Scientist: The target is the acid stress chaperone HdeA from Mycobacteriaceae: MKRLAVAVAASTMVLISGCSGASNDGGDTTCKDFLAMRVNDKDAAVAKMLKRREARNASTGDVDDKRTLLIGLCQPDDKQGTKISDLA

The starting minibinder is: NEFKKILKKNNLKNLKRYFKELKKMIKKMKKTKNPKKRKELKNIIRAFLRQLLRFIRWFLKGDAFSKRKKRHYKRSLRRIKRMLKIFKKVAKQ

Computed backbone of the complex, before any changes:
Amino acid sequence: MKRLAVAVAASTMVLISGCSGASNDGGDTTCKDFLAMRVNDKDAAVAKMLKRREARNASTGDVDDKRTLLIGLCQPDDKQGTKISDLA
Amino acid sequence: NEFKKILKKNNLKNLKRYFKELKKMIKKMKKTKNPKKRKELKNIIRAFLRQLLRFIRWFLKGDAFSKRKKRHYKRSLRRIKRMLKIFKKVAKQ
């Protein structure tokens, strides 16, 4: 009798971590591509950009703040081909 | 703490660009005819302004304060308040 709950928690952690990394252009992402991304992919691009700049992981709060700024900064029509690393 | 200081310095360097692009964002909202796209742009500009205000207020209160930099950010805060008035006027139209 008993102990199935532990296995479920471990499985959940593995599944959640699958969507970042290899296809992520980070700061080289253009505004056009950045604005078209889902929020989670936007956050991954910003996190990669900040990690490359500072050689350490940015907090979720710092990533959220930068994403908010970049969504705005990418709105002007003359910015669509601009890399997000050049704007913020 | 040192990482936070580096992030703050980068945001300070970008402040001129933030004001320039904010003017362009407001101009774009003014020209946007589609009501759904204009509402979306309005919400994006509002979030950008709130984030910029949090950033400036953090500099005014936090460890990154010298008297000279505080004067600069007080001037920047007045500029944002003026741009907020312009934004509110355009957003009602």
């Amino acid at each position: 009798m008993k102990r199935l709950a532990v296995a479920v928690a471990a499985s959940t952690m593995v599944l959640i971590s699958g969507c970042s990394g290899a296809s992520n252009d980070g700061g080289d992402t253009t505004c056009k591509d950045f604005l078209a991304m889902r929020v989670n992919d936007k956050d991954a691009a910003v996190a990669k950009m900040l990690k490359r700049r500072e050689a350490r992981n940015a907090s979720t709060g710092d990533v959220d703040d930068k994403r908010t700024l970049l969504i705005g900064l990418c709105q002007p029509d003359d910015k669509q081909g601009t890399k997000i690393s050049d704007l913020a | 703490n040192e990482f936070k200081k580096i992030l703050k310095k980068n945001n300070l360097k970008n402040l001129k660009r933030y004001f320039k692009e904010l003017k362009k964002m407001i101009k774009k909202m003014k020209k946007t005819k589609n009501p759904k796209k204009r509402k979306e742009l309005k919400n994006i500009i509002r979030a950008f302004l709130r984030q910029l205000l949090r950033f400036i207020r953090w500099f005014l209160k936090g460890d990154a304060f010298s008297k000279r930099k505080k004067r600069h950010y007080k001037r920047s805060l007045r500029r944002i308040k003026r741009m907020l008035k312009i934004f509110k006027k355009v957003a009602k139209q």

Every structure here is modelled, so each effect on binding is a prediction rather than a measurement.

The first edit is Q51->A, in the binder's helix 2. The glutamine hydrogen-bonds to target D65 and rests against T68 and L69. Should the edit go into affinity maturation?

Colleague: Yes, it is predicted to boost binding, and it carries forward. Alanine gives up target D65 but keeps T68 and L69. In helix 1, binder N14 and Y18 now reach target A88, and binder R17 bonds to the backbone of target D86. The smaller side chain may let the binder settle more snugly.

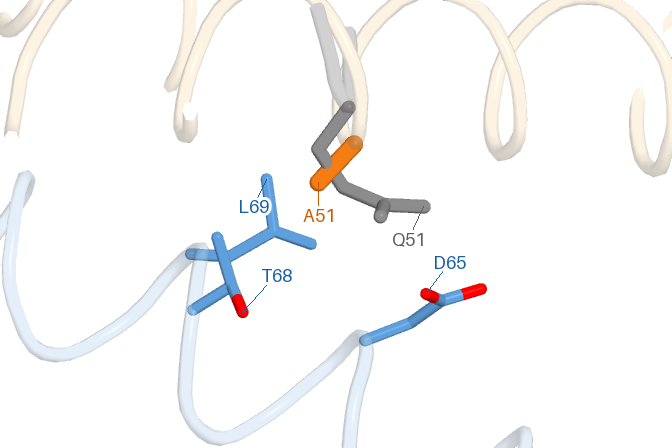
Q51->A beside target D65, T68 and L69, with the old side chain gray, the new one orange and target residues blue. Throughout, dashed lines are the polar contacts of just the one model drawn; the description keeps to bonds found in a majority of the models.

Scientist: Next come N10->R in helix 1 and W58->K in helix 2, where neither old residue has a steady target contact. Is this an improvement over the best design so far?

Colleague: Yes, a predicted improvement, and both edits join Q51->A. K58 forms a salt bridge with target D62, R10 lies against target R53 despite their like charges, and binder L7 meets target E54. The new charge pair and wider packing may both help, but neither edit can be credited alone.

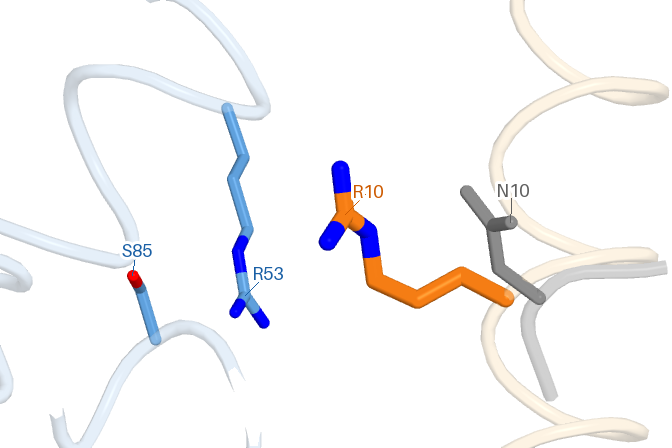
N10->R with target R53 and S85.

Scientist: Binder Y18 sits against target L69, L73 and A88. Could Y18->F weaken the interaction?

Colleague: Yes, the prediction is weaker binding, so tyrosine stays. Phenylalanine touches the same residues, so the contacts don't explain why losing the hydroxyl matters.

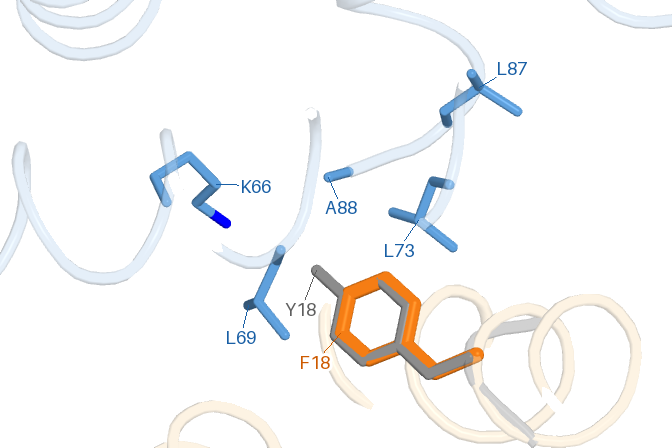
Y18->F with target K66, L69, L73, L87 and A88.

Scientist: I44->Y replaces a helix 2 residue touching target I71 and Q75. Is that a gain, a loss or neutral?

Colleague: A large predicted loss. Tyrosine contacts target L4, T68, I71 and G72, with hydrogen bonds to the T68 and G72 backbones. But the binder shifts, and its E21 loses a salt bridge to target K79. The bulky ring probably makes its new contacts at the expense of the overall fit.

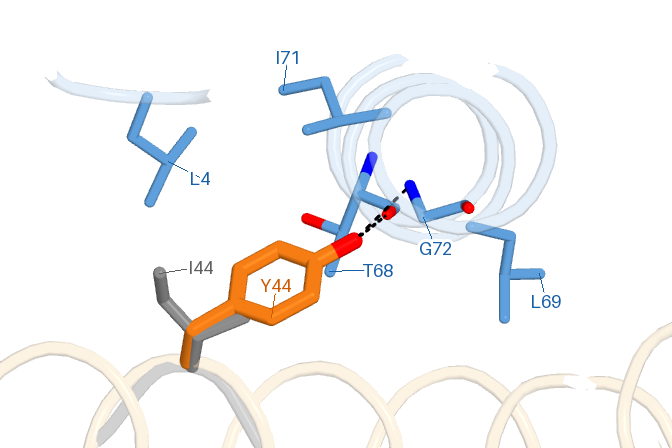
I44->Y with target L4, T68, L69, I71 and G72, the old binder overlaid on the new pose.

Scientist: Binder R17 bonds to the backbone of target D86 and L87, while binder Y18 covers target L69, L73 and A88. Should R17->H with Y18->I go forward?

Colleague: No, the pair is predicted to undermine binding badly. Neither new residue holds a steady contact, and binder L7 and N14 lose contacts too. Shorter side chains may fail to reach the target, though this design can't apportion the blame.

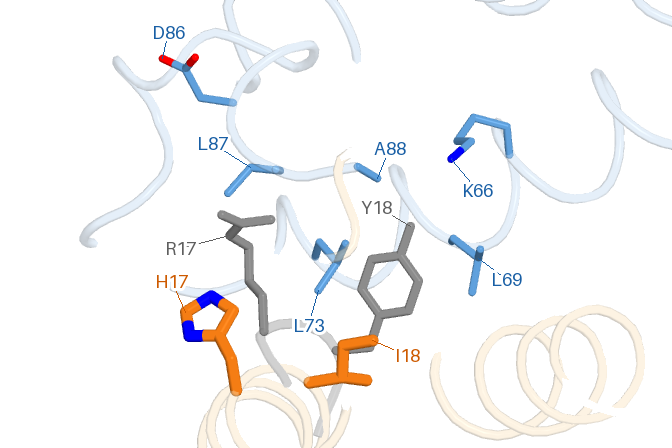
R17->H and Y18->I with target K66, L69, L73, D86, L87 and A88.

Scientist: In helix 1, K24 touches target P76 and forms a salt bridge with D78, close to the target's like-charged K79. Does K24->R improve on the best design so far?

Colleague: No, it's predicted to be on par, so lysine stays. Arginine keeps target P76 but loses the bridge, and binder E21 trades its bridge to target K79 for packing against G72 and P76. That packing may compensate, or these charge pairs may contribute little.

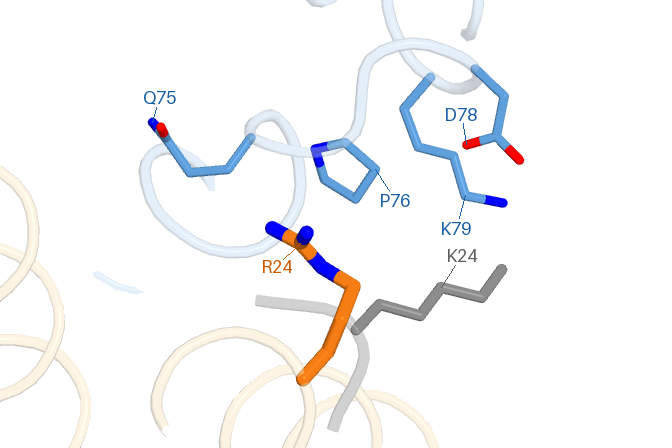
K24->R with target Q75, P76, D78 and K79.

Scientist: R17->I replaces the arginine that bonds to the backbone of target D86 and L87. Could it weaken the interaction?

Colleague: Unlikely; predicted binding stays similar, and the edit is not kept. Isoleucine loses those bonds but still touches target L87, while binder Y18 gains a hydrogen bond to target K66. Nonpolar contact may be enough here.

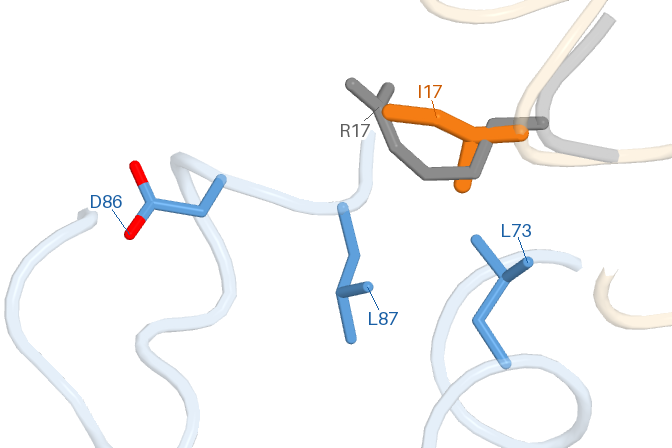
R17->I with target L73, D86 and L87.

Scientist: Binder R10 leans on target R53, and L52 in the binder's helix 2 only grazes target L69. How would you label R10->L with L52->I: gain, loss or neutral?

Colleague: A loss, and predicted to be large. L10 has no steady partner, I52 still grazes target L69, and binder L7, N14 and R17 each lose a contact. Helix 1 may be loosening, but isoleucine's branching near the backbone could also disturb helix 2.

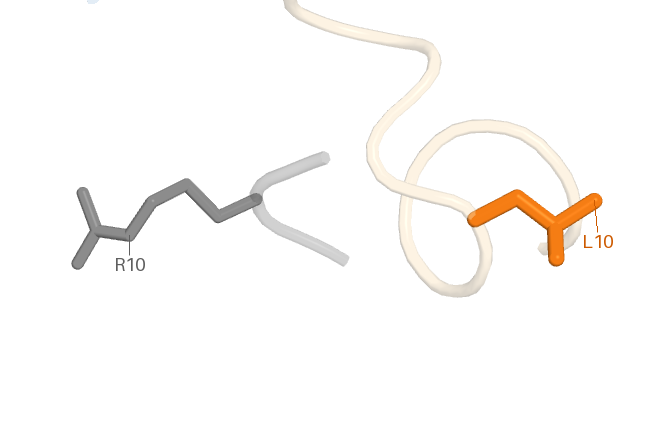
R10->L, with the old binder overlaid on the new pose and no target residue near enough to draw.

Scientist: Binder K28 bonds to the backbone of target Q75 and pairs with D77, while binder L52 skims target L69. Should K28->E with L52->F go into affinity maturation?

Colleague: It's optional; predicted binding is about the same, so the pair is left out. E28 has no lasting contact, and F52 hardly meets target L69. The lysine's bonds seem dispensable, perhaps because water competes for such polar partners.

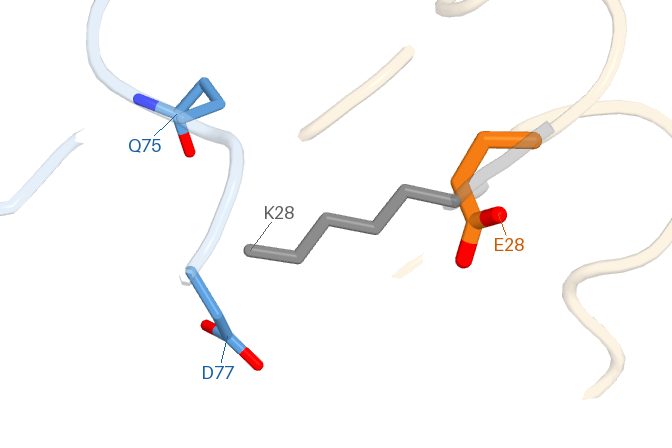
K28->E with target Q75 and D77.

Scientist: K24->R with K28->E replaces both lysines that pair with target D78 and D77. Does that beat the best design so far?

Colleague: No, the prediction puts them level, and both lysines stay. R24 touches only target P76, E28 has no steady partner, and binder E21 loses its bridge to target K79. This strengthens the inference that salt bridges to this target loop add little.

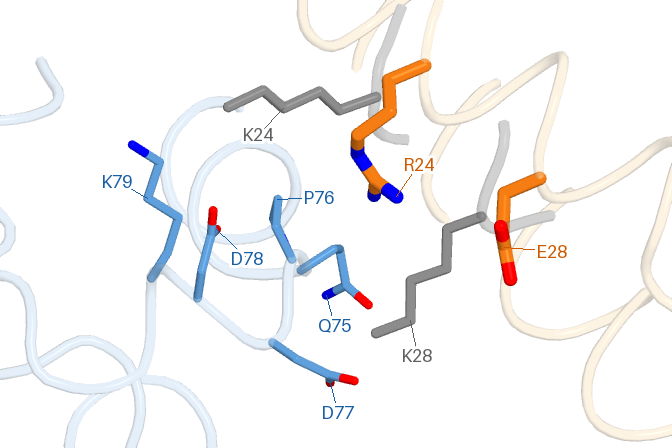
K24->R and K28->E with target Q75, P76, D77, D78 and K79.

Scientist: Y18->T replaces the ring lying on target L69, L73 and A88. Could that weaken binding?

Colleague: Yes, it is expected to weaken it greatly. Threonine makes no steady contact, and binder L7, N14 and R17 lose interactions as well. The ring probably anchors this stretch of helix 1.

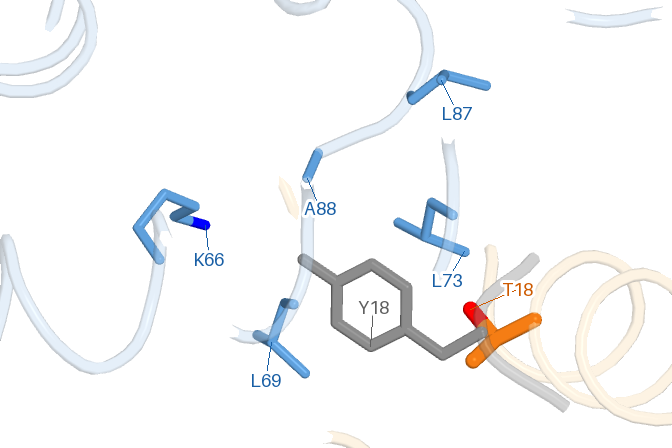
Y18->T with target K66, L69, L73, L87 and A88.

Scientist: And Y18->A, facing that same nonpolar target patch: gain, loss or neutral?

Colleague: A large computed loss. Alanine just brushes target L73, and binder K24 parts from target P76 and D78. Alanine suits helices well, so the likely problem is that a methyl group cannot fill the ring's place.

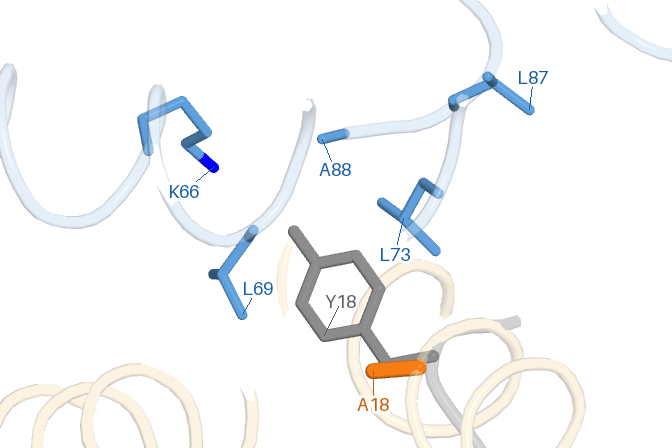
Y18->A with target K66, L69, L73, L87 and A88.

Scientist: M25 in helix 1 covers target G72 and P76, and F48 in helix 2 covers target L69 and L73. Should M25->I with F48->Y go forward?

Colleague: No, predicted binding falls sharply. I25 touches target G72 and Q75, leaving P76, while Y48 keeps both target leucines and adds G72. A hydroxyl in a nonpolar patch could be costly, as could a rigid branch replacing flexible methionine, but their effects aren't separated.

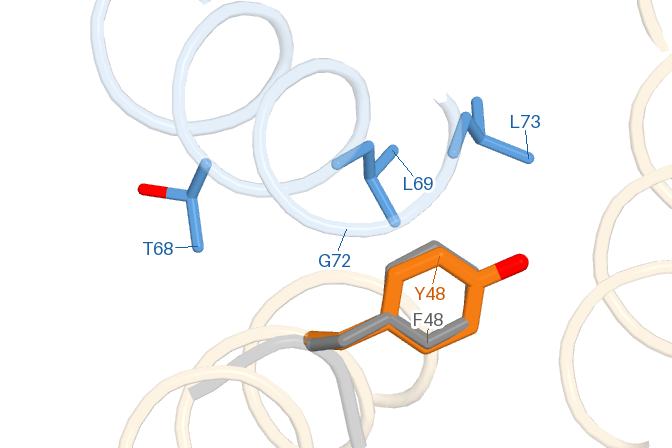
F48->Y with target T68, L69, G72 and L73.

Scientist: M25->Y alone changes the residue over target G72 and P76. Is it an improvement on the best design so far?

Colleague: No, it's a predicted step backward. Tyrosine bonds to the backbone of target G72 and touches Q75, but binder positions 24 and 25 both lose target P76. Glycine lets a partner helix come close, and a stiff ring may fit that space poorly.

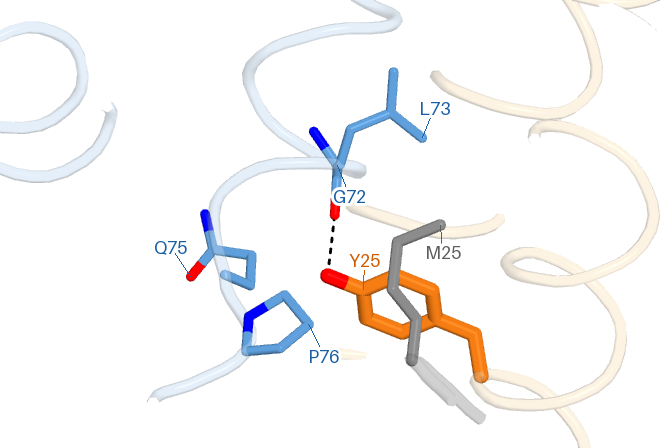
M25->Y with target G72, L73, Q75 and P76.

Scientist: Could M25->L, at that same contact with target G72 and P76, weaken the interaction?

Colleague: Unlikely; modelled binding is similar, so methionine stays. Leucine also trades target P76 for Q75, so losing P76 alone doesn't explain the tyrosine result. Size and shape probably matter more.

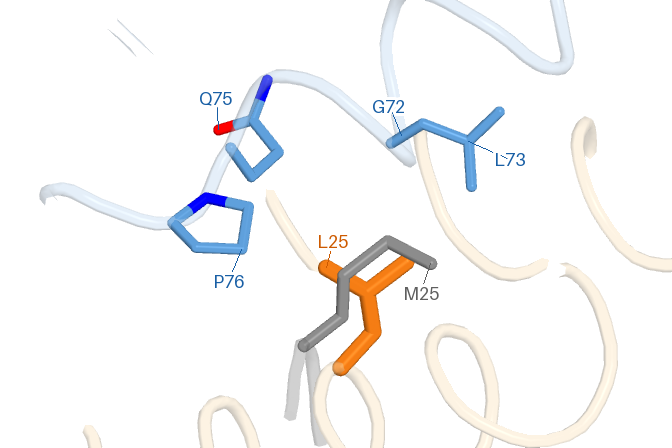
M25->L with target G72, L73, Q75 and P76.

Scientist: Binder F3, early in helix 1, rests on target E54, and binder L52 grazes target L69. Is F3->Y with L52->F a gain, a loss or neutral?

Colleague: Neutral in the prediction, and neither is kept. The contacts are unchanged, suggesting there is room for both the hydroxyl and the larger nonpolar side chain.

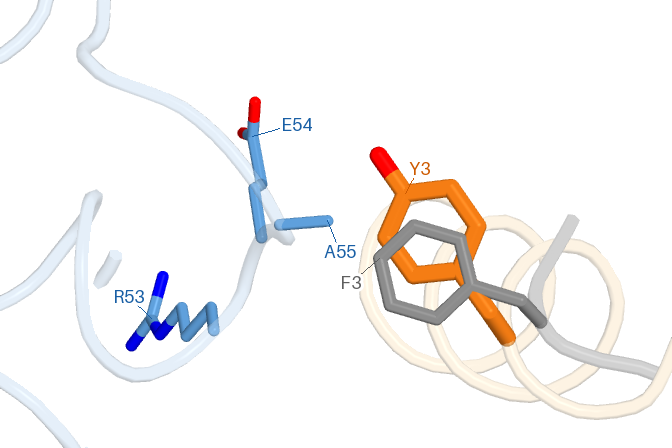
F3->Y with target R53, E54 and A55.

Scientist: Should L52->R, at that glancing contact with target L69, go into affinity maturation?

Colleague: No, it is predicted to undermine binding severely. Arginine makes fuller contact with target L69, but packing is lost between binder Y18 and target A88, and between binder R54 and target D65. With phenylalanine tolerated in paired edits, the likely cost is a charge in nonpolar surroundings.

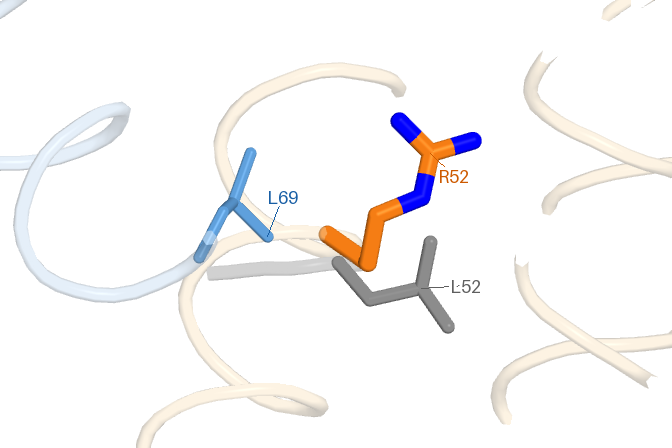
L52->R with target L69.

Scientist: Binder R10 touches target R53, and binder R54 forms a salt bridge with target D65. Is R10->D with R54->L an improvement?

Colleague: No, a long step backward in predicted binding. Neither new residue holds a contact, even though aspartate could in principle attract target R53. Binder K58 picks up target D65, apparently without making up the difference. Losing either arginine's reach or charge could be responsible.

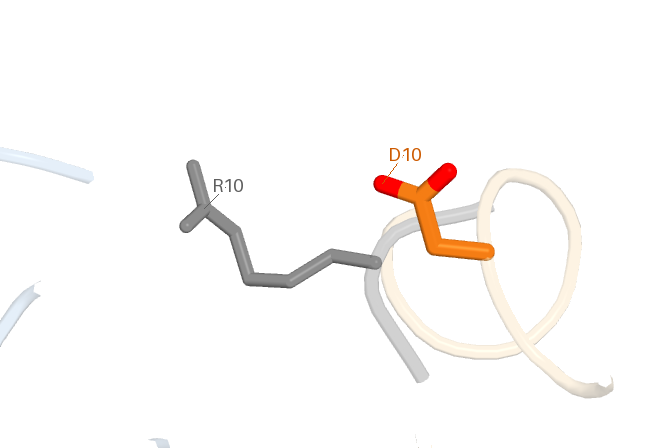
R10->D, with the old binder overlaid on the new pose and no target residue near enough to draw.

Scientist: Which design is best overall?

Colleague: The one carrying Q51->A, N10->R and W58->K. It is predicted to bind far better than the start, with a confidently modelled interface: NEFKKILKKRNLKNLKRYFKELKKMIKKMKKTKNPKKRKELKNIIRAFLRALLRFIRKFLKGDAFSKRKKRHYKRSLRRIKRMLKIFKKVAKQ

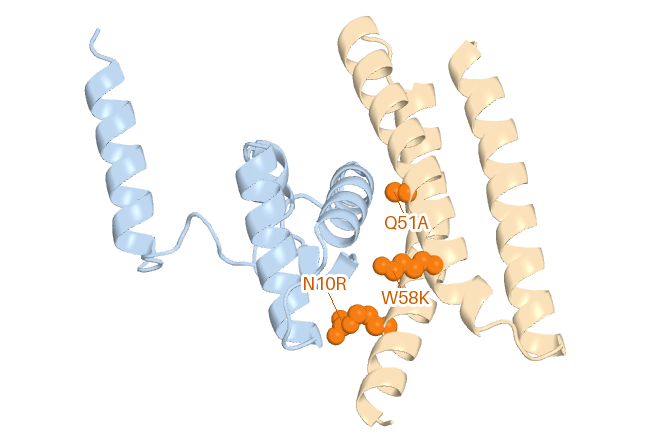
The final complex, with the target pale blue, the binder pale orange and the side chains that differ from the start as orange spheres.

Scientist: So what does this target want from a binder?

Colleague: The predictions favor a nonpolar center over target L69, G72 and L73. On the binder, that means tyrosine at 18 above all, a small alanine at 51, methionine or leucine at 25, isoleucine rather than tyrosine at 44, and probably phenylalanine at 48. Around it they favor binder R54 and K58 facing target D65 and D62, and binder R10 against target R53, though that evidence comes from paired edits.

Binder positions 3, 24 and 28 appear more forgiving, and 17 accepts isoleucine. The predictions argue against shrinking the binder's Y18, placing tyrosine rings at 25 or 44, or putting arginine at 52. New hydrogen bonds seem to be worth little when the side chain making them disturbs the surrounding fit.